The binder covers a largely helical surface of an iron-containing redox enzyme family protein from Alphaproteobacteria, whose sequence here may represent a single domain. The surface combines a broad hydrophobic patch with several acidic side chains and a short stretch of loop. The binder is a nanobody, and each chain is numbered sequentially, without an antibody numbering scheme. All structures and changes in binding described here come from computation, not experiment.

Target sequence: MIPSFLVLLHQIMRASLPVMEAAVRRCEAIGDADPVCAPLAAYLAHHIDEERDHDVWALEDLEAAGFDPKIAIRQVPPPSVARLAGAQRYWVEHHHPVMLLGCIMVLESFPPSEEIIDQMRDRSGLPEESFRTFRLHGALDPQHSADLFDCIDRLPLTPYDVDMIATSMIASMESLTECIGALRPIDWQTRRAA

Starting nanobody: EVQLVESGGGLVQAGGSLRLFCAASGFTVSNDVMAWLRQAPGKRREWVALISGKGTKFYADSVKDRFTISRDNAKNTVSLQMNSLKPEDTAIYFCARFGSGGDYLWGQGTQVTVSS

A model of the two together, with the target as the first chain:
Amino acid sequence: MIPSFLVLLHQIMRASLPVMEAAVRRCEAIGDADPVCAPLAAYLAHHIDEERDHDVWALEDLEAAGFDPKIAIRQVPPPSVARLAGAQRYWVEHHHPVMLLGCIMVLESFPPSEEIIDQMRDRSGLPEESFRTFRLHGALDPQHSADLFDCIDRLPLTPYDVDMIATSMIASMESLTECIGALRPIDWQTRRAA
Amino acid sequence: EVQLVESGGGLVQAGGSLRLFCAASGFTVSNDVMAWLRQAPGKRREWVALISGKGTKFYADSVKDRFTISRDNAKNTVSLQMNSLKPEDTAIYFCARFGSGGDYLWGQGTQVTVSS
Repeated sequence: MIPSFLVLLHQIMRASLPVMEAAVRRCEAIGDADPVCAPLAAYLAHHIDEERDHDVWALEDLEAAGFDPKIAIRQVPPPSVARLAGAQRYWVEHHHPVMLLGCIMVLESFPPSEEIIDQMRDRSGLPEESFRTFRLHGALDPQHSADLFDCIDRLPLTPYDVDMIATSMIASMESLTECIGALRPIDWQTRRAA
Repeated sequence: EVQLVESGGGLVQAGGSLRLFCAASGFTVSNDVMAWLRQAPGKRREWVALISGKGTKFYADSVKDRFTISRDNAKNTVSLQMNSLKPEDTAIYFCARFGSGGDYLWGQGTQVTVSS
């Protein structure tokens, strides 16, 4: 199931950067009309730089484990992944970019601990190089969490803004749970992927 | 290990009060965003209250002025005081944590039932 989990991470992360970029553009379009937008855009721009290429790292971890990244890329994202990313895209484009913070809160709080990563490696027998993406997120979590919560504390949030963020947060918690629950073994010997 | 355990739920008459507790282990609640969520049978999960790392408190409109979220950093707990309870408040209440290094996003929940 570790290769399937890496495919899931790739599918989520490849969608995350474009949604954050859309949110920055929406903040710029709204401009000074909403005092939340300038500081939100600044936070997102920094977060985008830190998350760049993490989707590719998941593919590299798969390859280090002996799995073909071409098969991974061709896996159709399940509906739960589409709900997770698609809801965020909808809200960013058609309502308010601040809603993306709800999803970021969930995604930054979810990565497995170092202890869990060690157990995953030991039980799977896969090489350490297959867990680089997991380890990197664990090493960055304390700083990412501090930056996120400093952003939340500094934003001039209204009760309506919090309702929007919380709506997104709950939807993301539910969709991510569904993503994990939908994990299935992949057929790495499929001729179509060759 | 990281855990959140909710307690304090039960059956109460409309107009009554309950206090919920969320005990954290394996991490500290002092810098995290902590939230109370609830889910009634057949309904979507909804947020109830949220407290930021610096202590700023937010409430859903449906519970504002009736519920109070509090954090006790010395005991590593978050609590929810619920006053003037209504049958519409009947739900499973979940404590949620948003911070670093977590293996869990929310607890198992505690049932609150408000009889008319």

In the starting model, the nanobody's Phe98 in CDR3 lies against target Met105, Val106, Met169 and Met173, and its Val33 in CDR1 meets target Met105 and Phe149. CDR2 faces the target's Asp150 and Asp153, while framework residues cover its Val162, Ala166 and Ile170. Each step mutates the current lead, which is initially this design, and is compared with it.

The first step, F98W, is predicted to be strongly deleterious. The original CDR3 phenylalanine sits among the target's methionines and Val106, whereas the tryptophan variant cannot be placed on the target with confidence. Its contacts are therefore unknown, but a plausible inference is that the site fits phenylalanine closely and accommodates the larger indole poorly.

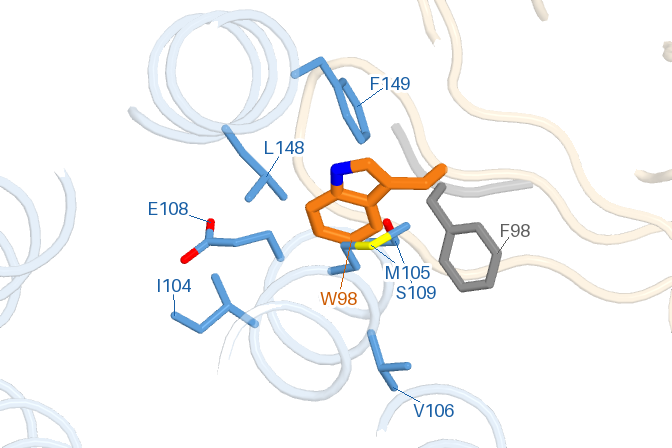
F98W, with the variant laid onto the earlier pose, showing the old side chain in gray, the new one in orange and target residues, including Met105, Val106 and Phe149, in blue. The close-ups each come from a single predicted structure, whose polar contacts are dashed; the discussion ignores those that don't recur across predictions.

Combining V33L in CDR1 with S52Y in CDR2 makes predicted binding much weaker. Leu33 keeps the contact with target Met105 but not with Phe149. Tyr52 retains serine's hydrogen bond to target Asp153 and also reaches Ile152, yet the nanobody's Lys54 loses its salt bridge to Asp150 and its contact with Asp153, and its Trp47 no longer rests against Asp163. The added bulk may unseat neighboring interactions, although this step cannot show which mutation is responsible.

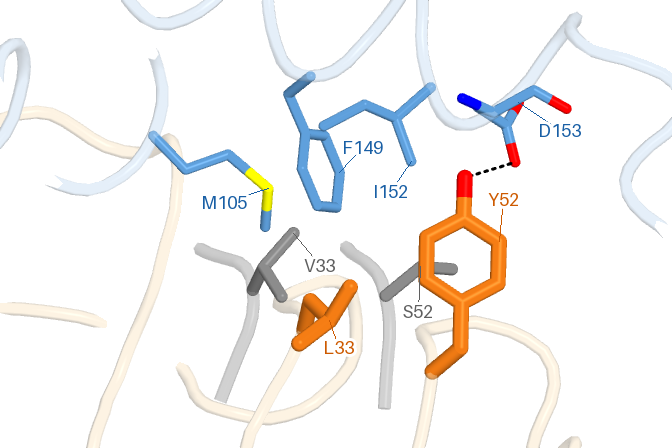
V33L and S52Y with target Met105, Phe149, Ile152 and Asp153.

The CDR1 mutation N31R is predicted to be neutral. Asn31 only grazes target Phe149, and arginine finds no lasting partner, so the added positive charge appears to go unused despite the acidic residues elsewhere on the surface. The current lead is retained.

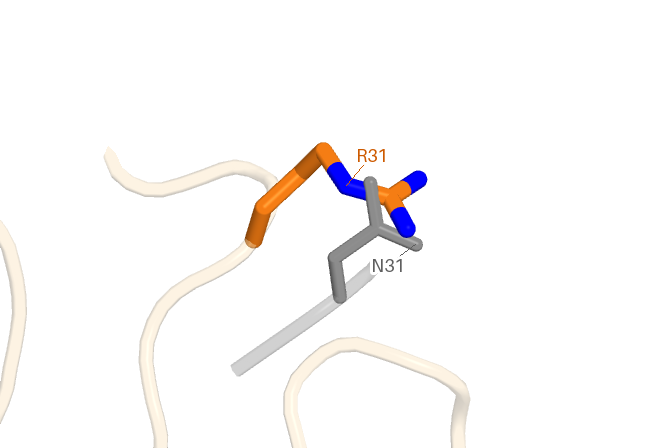
N31R, with no target residue close enough to be drawn.

At the same position, N31G leaves predicted binding essentially unchanged. Glycine keeps the same marginal contact with target Phe149, which suggests that the asparagine side chain contributes little. This mutation is not kept either.

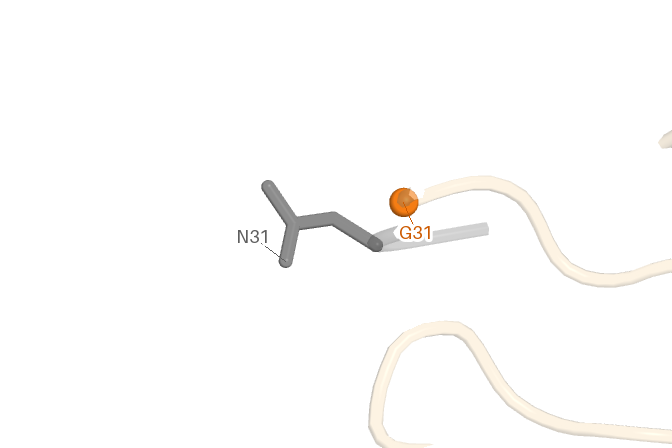
N31G, with no target residue within drawing range.

For K54R in CDR2, the predicted effect is negative. Lys54 forms a salt bridge with target Asp150 and lies against Asp153, while arginine forms salt bridges with both. The extra ion pair looks favorable on paper, so the contacts do not explain the result. Even a mutation that conserves charge can carry a cost.

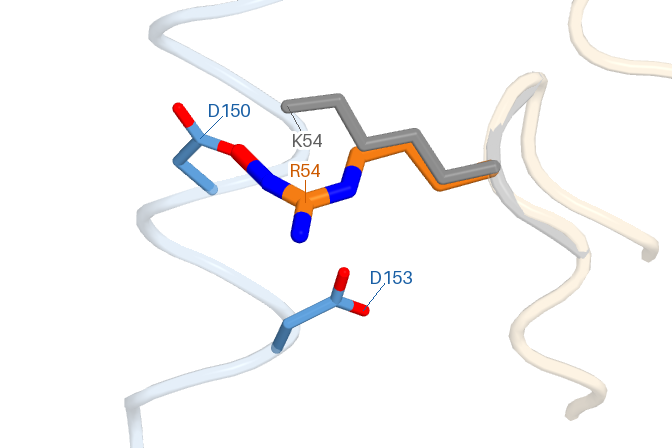
K54R with target Asp150 and Asp153, the old binder laid onto the new pose.

The next step pairs V33E in CDR1 with L105Y in CDR3 and is predicted to impair binding severely. Glu33 stays against target Phe149 but loses Met105, and the nanobody's Tyr105 gives up the contact that leucine made with target Met173. The pose shifts: framework Leu37 leaves target Ile170 and Met173, and Trp47 exchanges Val162 for Met173. New contacts from the nanobody's Leu50 to Met105 and from Lys54 to Asp153 do not compensate. A carboxylate beside a hydrophobic patch and a bulky ring in place of leucine could each be harmful, and their effects are not separated.

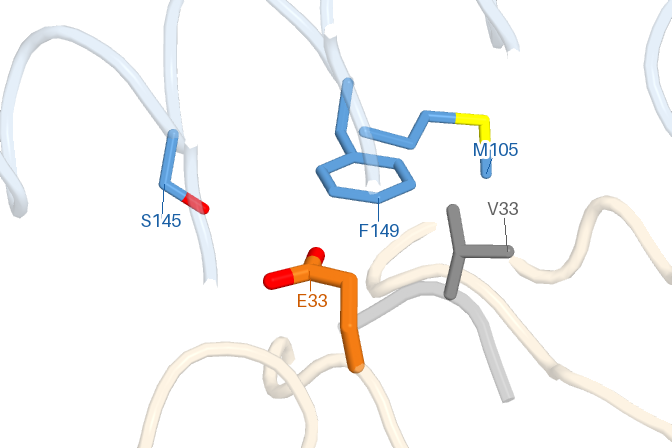
V33E with target Met105, Ser145 and Phe149.

With G102I in CDR3, predicted binding is weaker. Gly102 skims target Ser109, Phe110 and Pro111, whereas isoleucine only brushes Ser109. The nanobody's Leu37 and Leu105 both lose target Met173, and Ser100 loses Asp141, although Tyr104 now reaches Met173 and Phe58 reaches Leu157. These scattered changes suggest that a side chain here alters how CDR3 settles on the target.

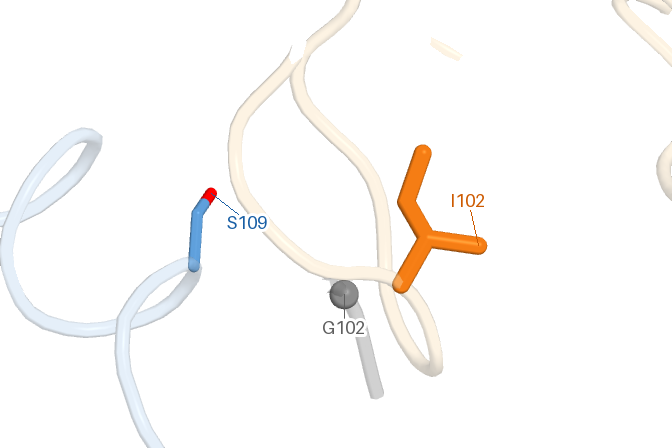
G102I with target Ser109.

Tested alone, V33L is predicted to be beneficial. Leucine contacts the same target residues as valine, Met105 and Phe149, and its longer hydrophobic side chain probably fills the space between them more fully. This variant becomes the current lead. The result also points to Tyr52, alone or through its combination with Leu33, as the source of the predicted loss in the second step.

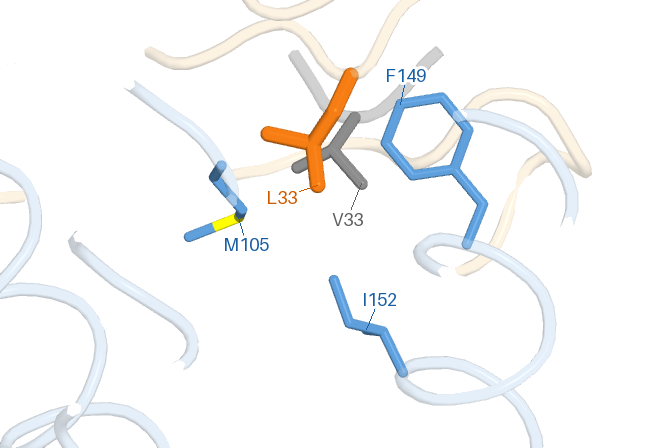
V33L with target Met105, Phe149 and Ile152.

The predicted effect of K57T, in CDR2, is negligible. Neither lysine nor threonine makes a persistent contact with the target, consistent with a position outside the working interface. Lys57 stays in the current lead.

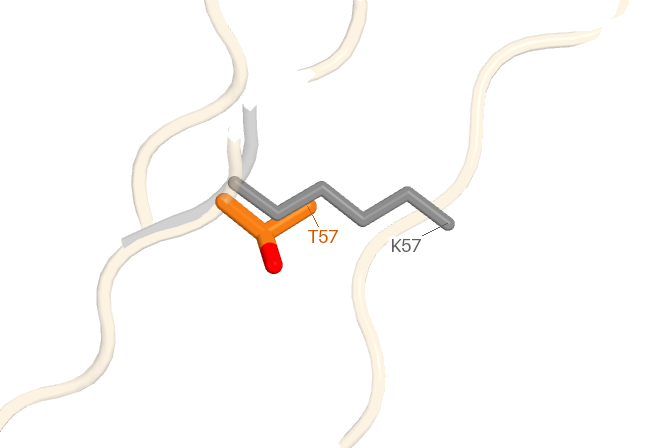
K57T, with no target residue near enough to appear.

N31M in CDR1 is predicted to improve binding. Methionine itself has no stable contact with the target, and the faint contact of Asn31 with Phe149 disappears. Elsewhere, the nanobody's Ser100 gains a backbone hydrogen bond with target Ser145. The benefit may thus be indirect, arising from the arrangement of the loops, but the contacts do not establish why methionine differs from arginine and glycine, which were tested before Leu33 was present. Met31 joins Leu33 in the current lead.

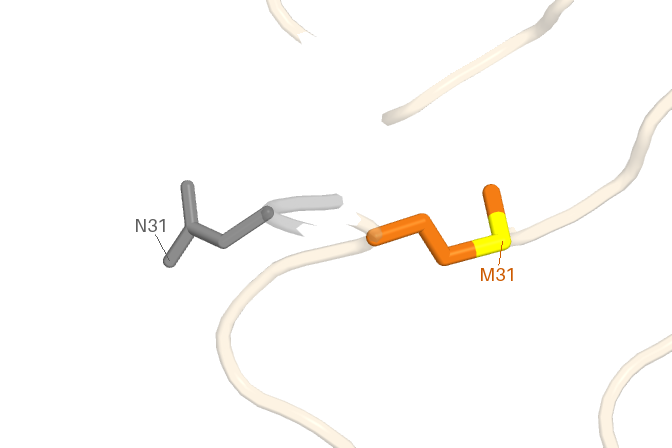
N31M, with no target residue close enough to be shown.

For F98R in CDR3, the predicted effect is strongly negative. In the current lead, Phe98 touches target Phe149 as well as Met105, Val106, Met169 and Met173. Arginine abandons this cluster, instead lying against target Ser109 and Phe110 and hydrogen bonding to their backbone, and the nanobody adopts a different pose. The hydrophobic site presumably offers no compensation for burying a charge.

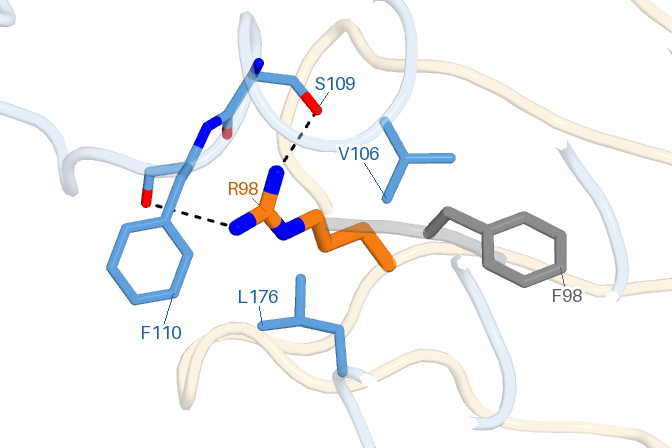
F98R with target Val106, Ser109, Phe110 and Leu176, the old binder laid onto the new pose.

Introducing F98I and G102N together in CDR3 is predicted to be highly deleterious. Ile98 preserves the contacts with target Met105, Val106, Met169 and Met173 but misses Phe149, and Asn102 loses glycine's light contact with the target loop region. In addition, the nanobody's Leu33 loses target Met105, Trp47 no longer rests against Asp163, and Gly99 loses its backbone hydrogen bond to Ser109. Isoleucine may fill the site less well than an aromatic ring, but the change at position 102 could also account for the result.

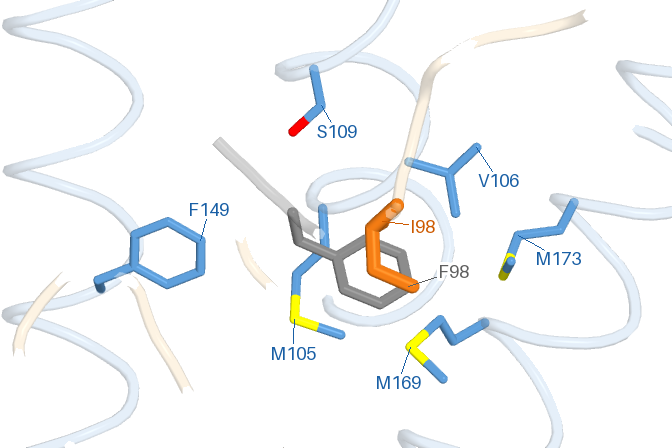
F98I with target Met105, Val106, Ser109, Phe149, Met169 and Met173.

G102S is predicted to impair binding. Like isoleucine, serine keeps only a slight contact with target Ser109, losing Phe110 and Pro111, and the nanobody's Tyr104 again meets Met173. Since a small polar residue and a larger hydrophobic one are both disfavored, this CDR3 position probably depends on glycine's backbone freedom or its lack of a side chain.

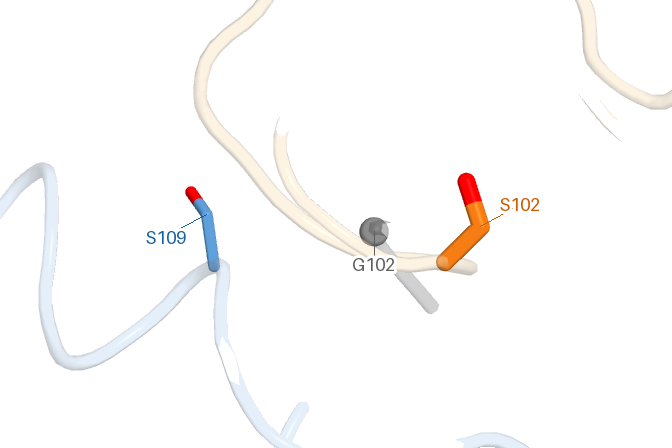
G102S with target Ser109.

At the adjacent position, G101L gives much weaker predicted binding. Gly101 has no consistent target contact, and leucine gains only glancing ones with Ser109, Pro111 and Pro112. Meanwhile, the nanobody's Phe98 loses target Phe149, and Ser100 loses its backbone hydrogen bond with Ser145. This glycine likely supports a CDR3 shape that positions its neighbors, so a lack of contacts does not make a residue free to change.

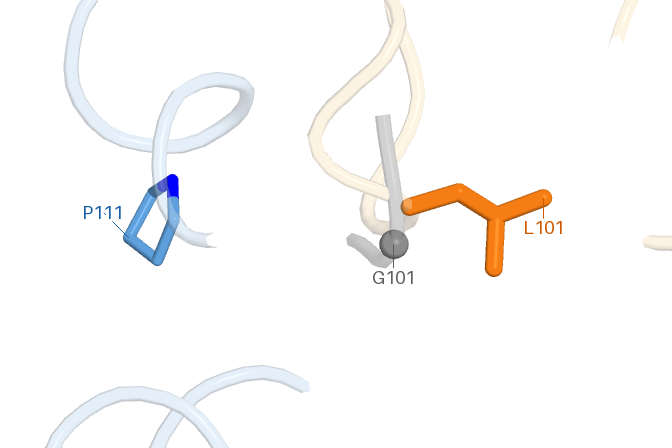
G101L with target Pro111.

With T56I and F58Y together in CDR2, predicted binding is stronger. Thr56 only grazes target Asp153, whereas isoleucine rests firmly against it, and Tyr58 maintains phenylalanine's contact with target Val162. Closer packing at position 56 is a possible explanation, but the tyrosine hydroxyl may also suit this partly polar region, and neither mutation is tested alone. Both are carried forward.

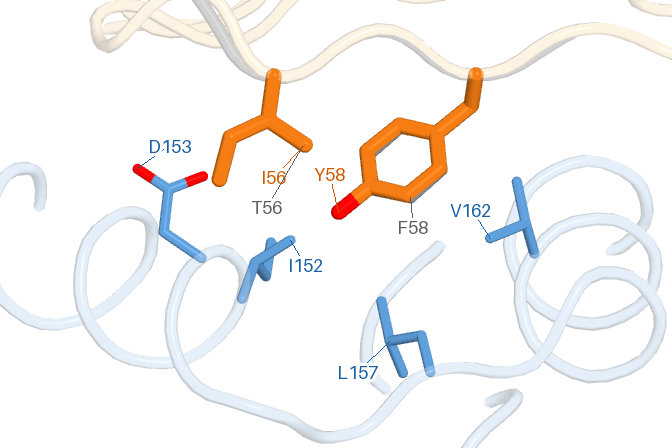
T56I and F58Y with target Ile152, Asp153, Leu157 and Val162.

The best design overall carries N31M, V33L, T56I and F58Y. Its predicted binding is much stronger than that of the starting nanobody, and its interface is modelled with confidence.

Final nanobody: EVQLVESGGGLVQAGGSLRLFCAASGFTVSMDLMAWLRQAPGKRREWVALISGKGIKYYADSVKDRFTISRDNAKNTVSLQMNSLKPEDTAIYFCARFGSGGDYLWGQGTQVTVSS

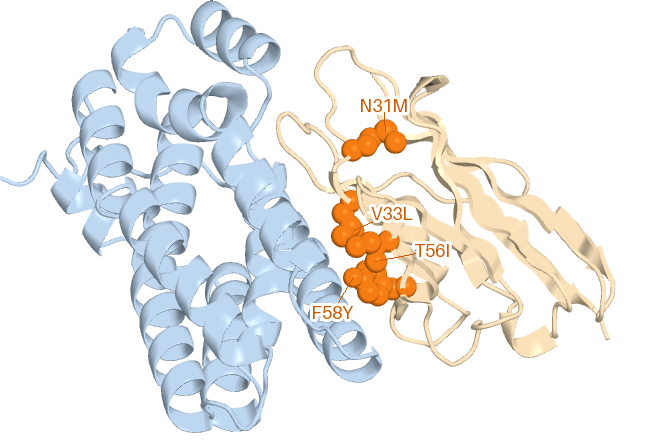
The final complex, with the target in pale blue, the binder in pale orange and the side chains that differ from the start as orange spheres.

The predictions favor a nanobody that fits the target's hydrophobic patch closely. Phenylalanine is preferred at binder position 98, against target Met105, Val106, Phe149, Met169 and Met173, and leucine at position 33, against Met105 and Phe149. The binder's Leu37, Trp47, Leu105 and Trp106 extend the nonpolar cover over target Val162, Ala166, Ile170 and Met173. Around this core, the modelled interface uses the binder's Ser52 and Lys54 to engage target Asp153 and Asp150, Arg45 to pair with Glu174, and Asp32 and the Gly99 backbone to hydrogen bond with Ser145 and Ser109, respectively. Ile56 and Tyr58 are favored as a pair, and Met31 for reasons that appear indirect.

In the binder, the predictions argue against tryptophan or arginine at position 98, arginine at 54, tyrosine at 52 alongside Leu33, and the combinations of Glu33 with Tyr105 and Ile98 with Asn102. They also favor keeping glycine at 101 and 102, where the replacements tested reduce predicted binding even though the glycines themselves make little or no contact with the target.